Scientist: The target is a TfoX N-terminal domain-containing protein from Rickettsiales, possibly just one domain of it: MSDSYVDYILDLLSPYGNITAKRMFGGHGIYKDSVIIALIINEELYFKADGTNKEQYEKLGSSPFIYEAKGKPVVISYWQVPLEILEDTSKLPVWMEQSFEISLKILQEKNRKKKL

The starting binder is this nanobody: EVQLVESGGGLVEAGGSLRLSCVASGLTFSISRMAWFRQVPGQEREFVSHIDLISDSTYYADSVKGRFTISRDNAKNAMYLQMNELKPDDTAVYYCAAIDLDDVDGSNPFFYQFWGQGTQVTVSS

Co-folded model of the target and the binder:
């Protein structure tokens, strides 16, 4: 499958690491070095964020992805990348690296718990 | 590459039992959850059960709770669904699925990245 938006994002992020995409049922997951860092849903890019960096998204009017499950909204920790950041080659890699660090810490903790 | 293969489906009379198997290859340490979904033609995929590969916590859809049991065998890279007291309403194609996202609803097929080809379960009345 070729998705022009997914290809565009891969090209845009590829200078900053080994970036790949994998289909999921509702969109695509975006990975750096096999660590999930972003989602693409409906031609929108969402970066992984948490309490350490979500304020920068809020200040630019961004919001997390929200979907409906069983009639209730569910908020996930992936935030829309503002266009001004997506188009800024000096800021984009910084925001992406923050997402990588957040996801890497989560993955490392998972590995420690799985050592049974 | 993660690959999932289901087996164990078939035709069974109401009240009977079946055990579904899902054999996985290429699982990475990033995979945190595996699940069973089912689908009737013309309907969306319905959550059946999932198991968290870190905590071994299990979850079931209300419609199968008490009748179905999910389990796994790490040595065989396999997940199982024991289905007891089967009803005609359980007739569907059953899918094994896996996900490497942590903070999403495990009952929502939207986030599952890896899927098997499915195995047909038919429960006659």
């Amino acid at each position: 499958m070729s998705d022009s938006y997914v290809d565009y994002i891969l090209d845009l992020l590829s200078p900053y690491g080994n970036i790949t995409a994998k289909r999921m049922f509702g969109g695509h997951g975006i990975y750096k070095d096999s660590v999930i860092i972003a989602l693409i849903i409906n031609e929108e890019l969402y970066f992984k964020a948490d309490g350490t960096n979500k304020e920068q998204y809020e200040k630019l009017g961004s919001s997390p992805f929200i979907y409906e499950a069983k009639g209730k909204p569910v908020v996930i920790s992936y935030w829309q990348v503002p266009l001004e950041i997506l188009e800024d080659t000096s800021k984009l890699p910084v925001w992406m690296e923050q997402s990588f660090e957040i996801s890497l810490k989560i993955l490392q903790e998972k590995n420690r718990k799985k050592k049974l | 590459e993660v690959q999932l293969v289901e087996s164990g489906g078939g035709l069974v009379e109401a009240g009977g039992s079946l055990r579904l198997s899902c054999v996985a290859s290429g699982l990475t340490f990033s995979i945190s959850r595996m699940a069973w979904f089912r689908q009737v033609p013309g309907q969306e995929r319905e959550f059946v059960s999932h198991i968290d590969l870190i905590s071994d916590s299990t979850y079931y859809a209300d419609s199968v709770k008490g009748r179905f049991t999910i389990s796994r065998d790490n040595a065989k890279n396999a997940m199982y669904l024991q289905m007891n007291e089967l009803k005609p309403d359980d007739t569907a194609v059953y899918y094994c699925a896996a996900i490497d996202l942590d903070d999403v609803d495990g009952s929502n097929p939207f986030f599952y990245q890896f899927w098997g080809q499915g195995t047909q379960v038919t429960v006659s009345s």

How does it sit?

Colleague: Every structure and outcome here is a computational prediction, with no assay behind it. Numbering runs sequentially along each chain, without an antibody scheme.

CDR3 makes most of the contacts. Its F110 lies against the target's G26, I41 and F65, its L101 meets I36 and L39, and its D102 and D103 form salt bridges with target K110 and K48, respectively. From CDR1 and CDR2, F29, S30 and I54 reach the target helix carrying K110, K113 and K114. Framework residues R45 and W115 rest on target F25.

Scientist: The starting design is our incumbent, the best so far. What happens to predicted affinity with D102I+P109L?

Colleague: It falls sharply. Binder D102 gives up its salt bridge to target K110, and replacing P109, beside target F25, removes a constraint on the CDR3 backbone. Either could matter, but the candidate has no reliable placement to inspect.

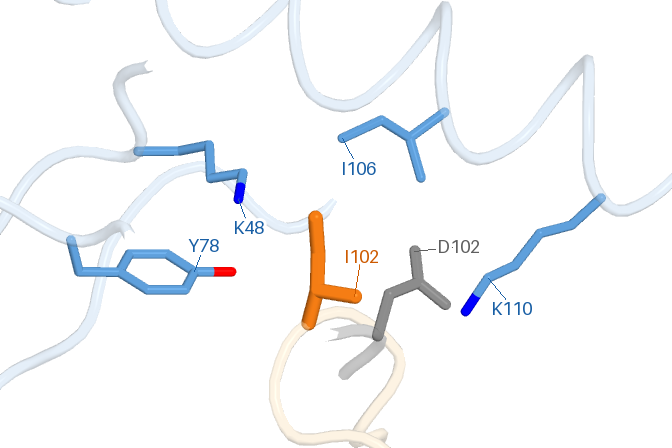
D102I near target K48, Y78, I106 and K110, with the old side chain gray, the new one orange and target residues blue. These views use one predicted model apiece and draw its polar contacts as dashes; the description keeps to bonds found in a majority of the models.

Scientist: Tighter or looser binding after F29G+I54R+D100G+F110D?

Colleague: Much looser, the prediction says, and where it binds is uncertain. The glycines remove side chains that meet target N111 and Y31, arginine brings positive charge toward the helix lysines, and aspartate replaces a ring in a hydrophobic patch. All are plausible costs.

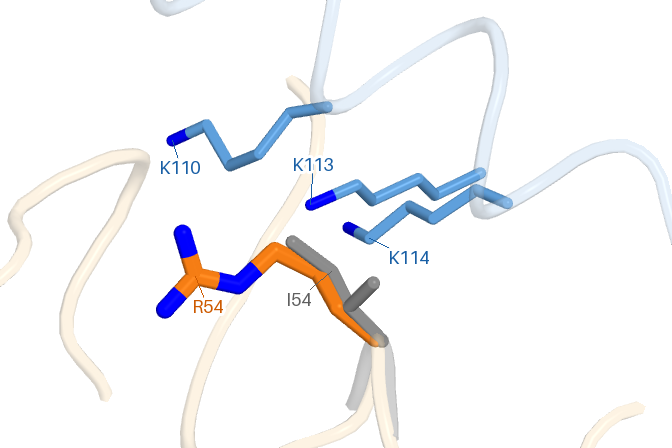
I54R, overlaid on the earlier design's pose, with target K110, K113 and K114.

Scientist: Verdict on F29L+F110D?

Colleague: Strongly detrimental to predicted binding, again without a dependable pose. I suspect the aspartate, since burying a charge against target I41 and F65 would be costly. But binder F29 also loses the ring that touches target N111, so the blame is unassigned.

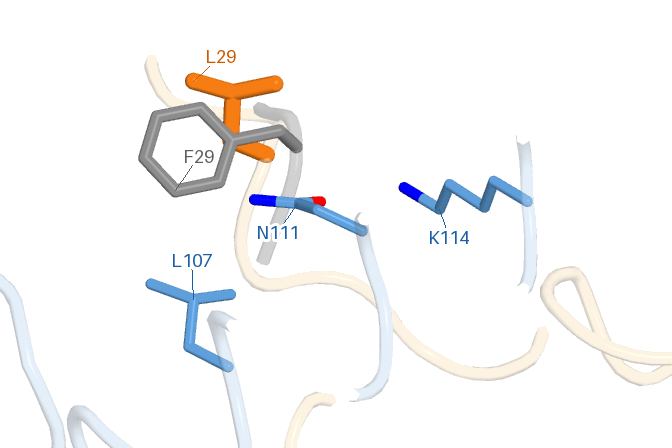
F29L with target L107, N111 and K114.

Scientist: How does predicted affinity respond to F29W+S30F?

Colleague: It falls. In the incumbent, these CDR1 residues make backbone hydrogen bonds with target K114 and K110. Larger rings might crowd that approach to the helix, though the new geometry is too uncertain to confirm it.

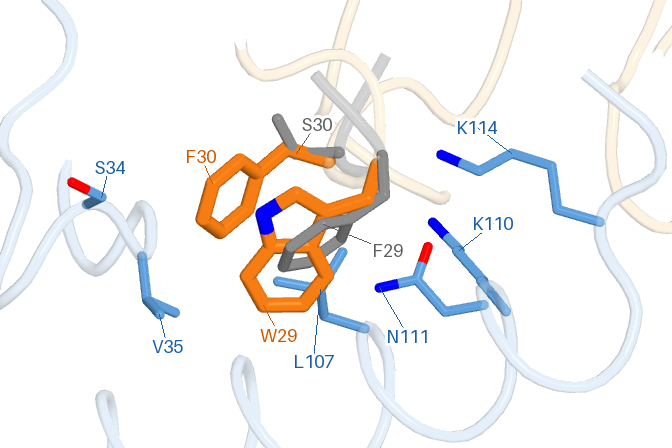
F29W+S30F with target S34, V35, L107, K110, N111 and K114.

Scientist: Tighter or looser with D102I alone?

Colleague: Looser, as modelled. Isoleucine cannot keep the salt bridge to target K110, and no trustworthy pose emerges to show a compensating contact. In this background, the swap is a loss on its own.

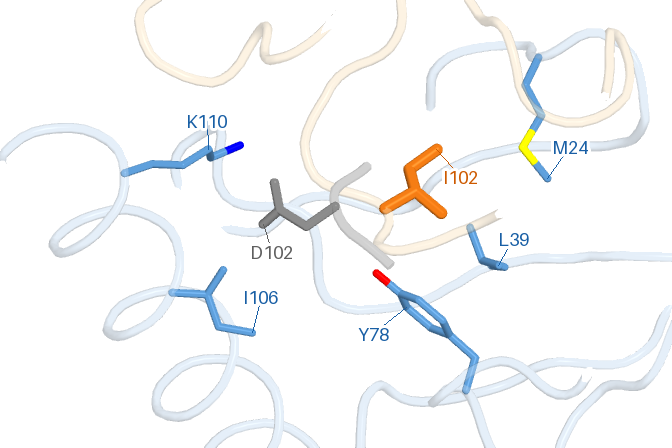
D102I, overlaid on the earlier design's pose, with target M24, L39, Y78, I106 and K110.

Scientist: Your verdict on S32A+D105E+N108Q+P109R?

Colleague: Very detrimental in the prediction. Binder S32 only grazes target K110, but D105 and N108 both lie against Y67, and P109 touches F25. Longer polar side chains may fit poorly around those rings, although the candidate never settles clearly enough to tell.

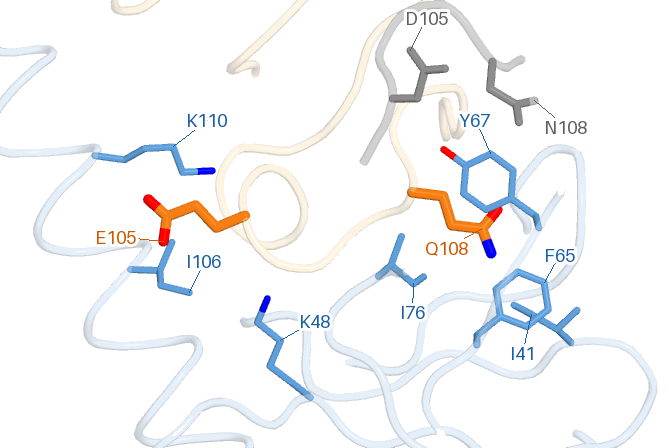
D105E+N108Q, overlaid on the earlier design's pose, with target I41, K48, F65, Y67, I76, I106 and K110.

Scientist: What does D103Q+V104W do to predicted affinity?

Colleague: It drops steeply. Binder D103 pairs with target K48 and hydrogen-bonds to S77, while V104 touches I76. Glutamine removes the charge and tryptophan demands far more room. With the placement unresolved, either remains a possible cause.

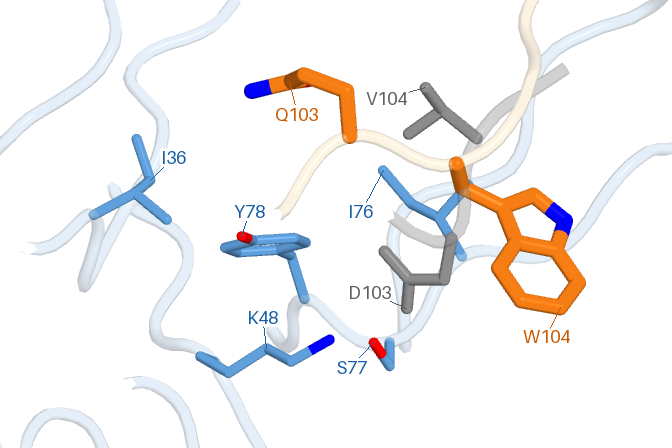
D103Q+V104W, overlaid on the earlier design's pose, with target I36, K48, I76, S77 and Y78.

Scientist: Is binding tighter or looser after F29L+L101H?

Colleague: Predicted to be looser, with no firm pose. Binder L101 nestles against target I36 and L39, where a polar histidine is probably less suitable. F29L comes along too, so neither change is isolated.

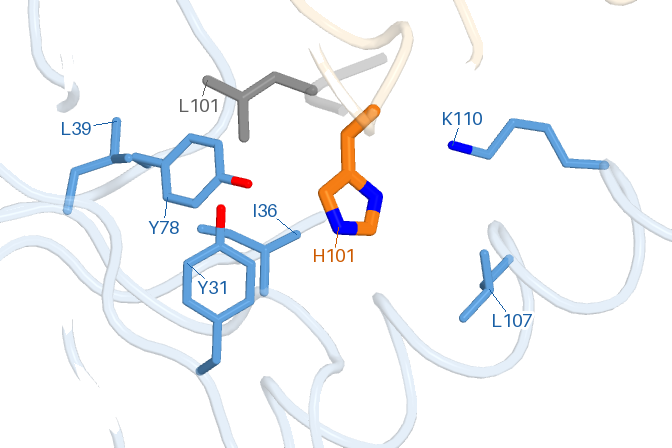
L101H, overlaid on the earlier design's pose, with target Y31, I36, L39, Y78, L107 and K110.

Scientist: And the verdict on I31L+I54V+D56W+F110M?

Colleague: Beneficial for predicted binding, and this candidate becomes the incumbent. Binder L31 makes a backbone hydrogen bond with target K114, which isoleucine only brushed. V54 keeps the contacts with the helix lysines, and position 56 has no persistent contact before or after. M110 retains the backbone bond to target G26 and still lies against I41 and F65, perhaps because methionine is both hydrophobic and flexible. Binder N74 also reaches target L116. The changes share the credit.

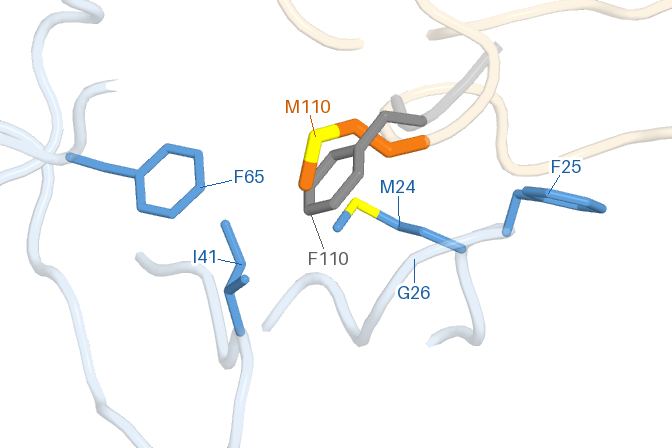
F110M with target M24, F25, G26, I41 and F65.

Scientist: From there, how does L31I+M110L shift predicted affinity?

Colleague: It falls. Binder position 31 loses its bond to target K114, and N74 leaves L116. L110 keeps G26 and F65 but no longer touches I41. Branched leucine may lack methionine's reach, though the CDR1 loss could explain the result as well.

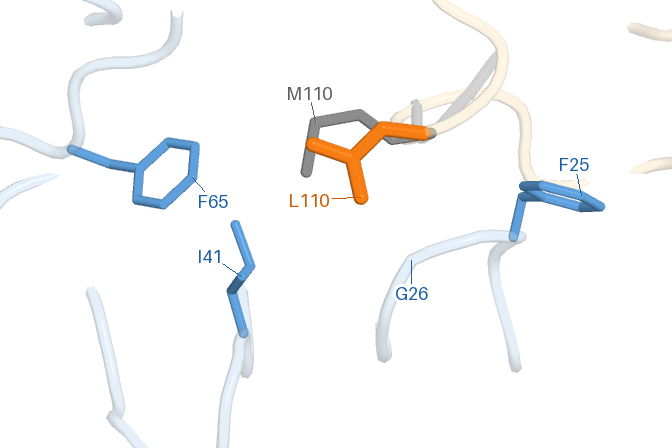
M110L with target F25, G26, I41 and F65.

Scientist: Tighter or looser after F29S+D102I?

Colleague: Tighter in the model, so both changes carry forward. Binder S29 keeps the backbone bond to target K114, which needs no aromatic ring. Position 102 previously touched target I106 and paired with K110. As isoleucine, it settles among I36, K48, S103, I106 and L107, with a backbone hydrogen bond to Y78.

Nearby, binder D100 gains a salt bridge to target K22 and N108 a hydrogen bond to Y67, while contacts with S77 and I76 from D103 and V104 lapse. Since D102I hurts the starting design, its value apparently depends on F29S, the previously accepted changes, or both.

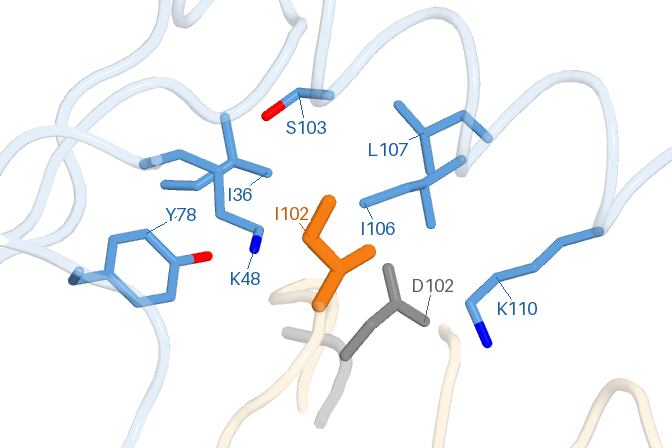
D102I with target I36, K48, Y78, S103, I106, L107 and K110.

Scientist: What's the verdict on D100E+D103E+P109L+M110S?

Colleague: Heavily detrimental, by prediction, and the binder shifts position. Its E100 loses the salt bridge to target K22, although E103 keeps the one to K48. L109 finds no lasting contact. S110 loses the backbone bonds to target F25 and G26 and leaves I41 and F65, while binder L101 and I102 both come away from target I36. Serine may be too small and polar to anchor the loop, but it isn't tested alone.

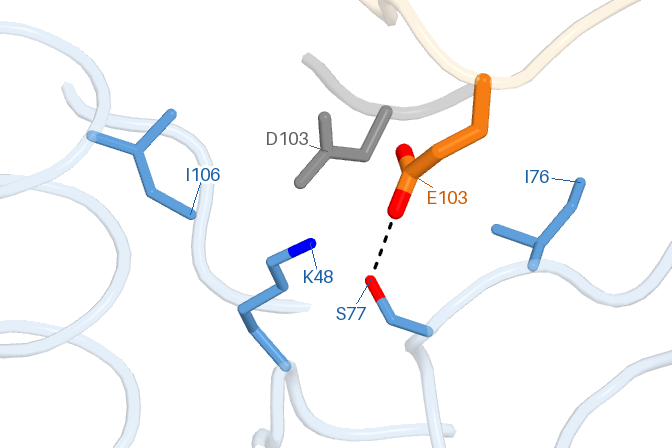
D103E with target K48, I76, S77 and I106.

Scientist: What happens to predicted affinity with just P109L?

Colleague: It rises, giving a new incumbent. The proline only skims target F25 in this background, whereas leucine rests against the ring. That hydrophobic contact plausibly outweighs binder F111 losing touch with target F65. The same change appears in earlier losing combinations, so its benefit may need the surrounding loop seated as it is here.

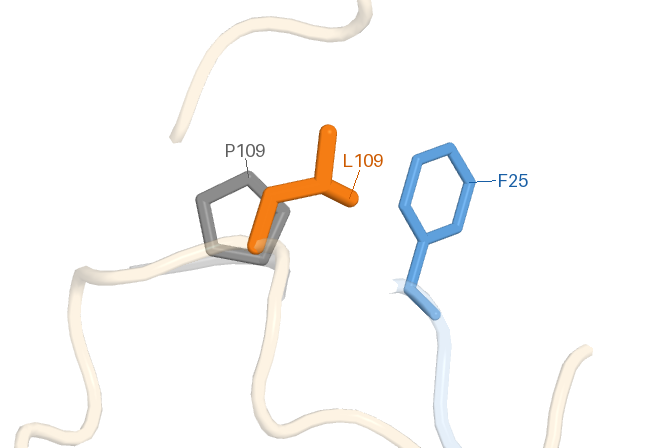
P109L with target F25.

Scientist: Tighter or looser if we revert with I102D?

Colleague: Far looser, computationally. Aspartate restores the salt bridge to target K110 and still touches I106, but loses I36, K48, S103, L107 and the backbone bond to Y78. This isolates position 102: in the present background, filling that largely hydrophobic pocket appears worth much more than the charge pair.

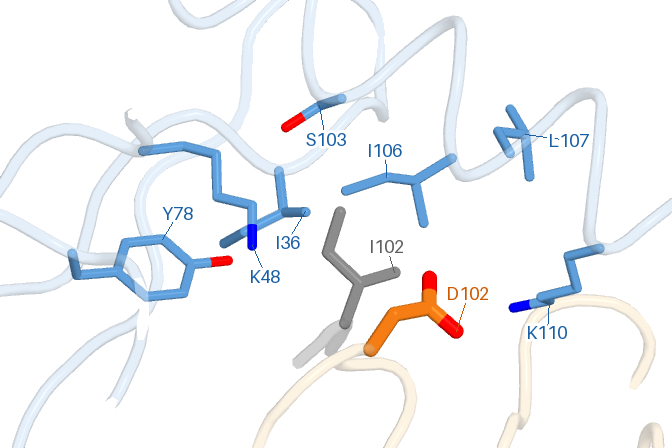
I102D with target I36, K48, Y78, S103, I106, L107 and K110.

Scientist: Verdict on L31F+L109W?

Colleague: Detrimental to predicted binding. Binder W109 still meets target F25, and M110 and F111 gain contacts with G26 and F65. But F31 loses the backbone bond to target K114, as does S29. The ring may unseat CDR1, though the tryptophan cannot be cleared.

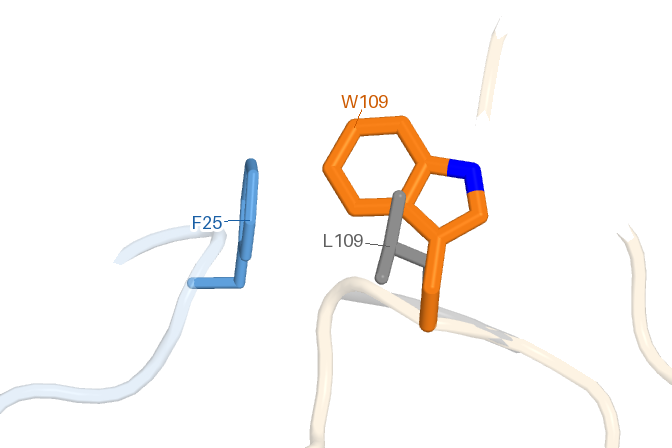
L31F+L109W with target F25.

Scientist: Which design is best overall?

Colleague: The incumbent carrying F29S+I31L+I54V+D56W+D102I+P109L+F110M. Its predicted binding is far better than the starting design's, and its interface is modelled with confidence. Its sequence is: EVQLVESGGGLVEAGGSLRLSCVASGLTSSLSRMAWFRQVPGQEREFVSHIDLVSWSTYYADSVKGRFTISRDNAKNAMYLQMNELKPDDTAVYYCAAIDLIDVDGSNLMFYQFWGQGTQVTVSS

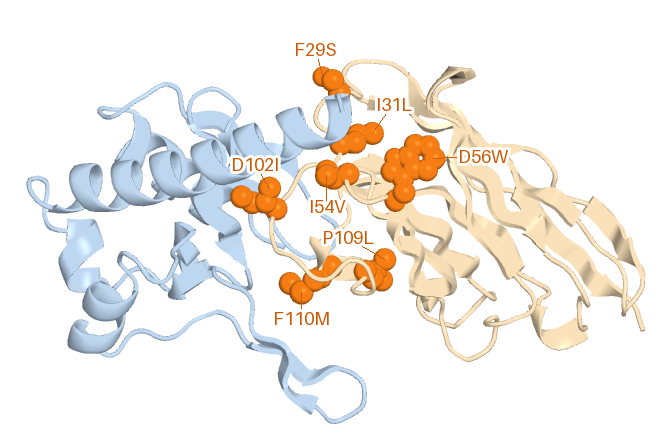
The final complex, with the target pale blue, the binder pale orange and side chains that differ from the start as orange spheres.

Scientist: So what does this target want from a binder?

Colleague: The predictions favor a CDR3 with well-fitted hydrophobic side chains. The clearest evidence, given the final design's other residues, is for isoleucine at binder 102, beside target I36, I106 and L107, and leucine at 109, against F25. Less directly, they favor L101 against target I36 and L39, and M110 against I41 and F65, with backbone bonds to F25 and G26.

Around that core, the best design keeps binder D100 and D103 paired with target K22 and K48, and D105 and N108 against Y67. Its S29 and L31 hold target K114 through backbone bonds, while V54 lies along the helix lysines.

The predictions discourage aspartate or serine at binder 110, polar replacements for L101, altering the acids at 100 and 103, and larger rings in CDR1, although all those lessons come from combined changes. Once I102 is seated in its pocket, they strongly discourage trading it for a salt bridge.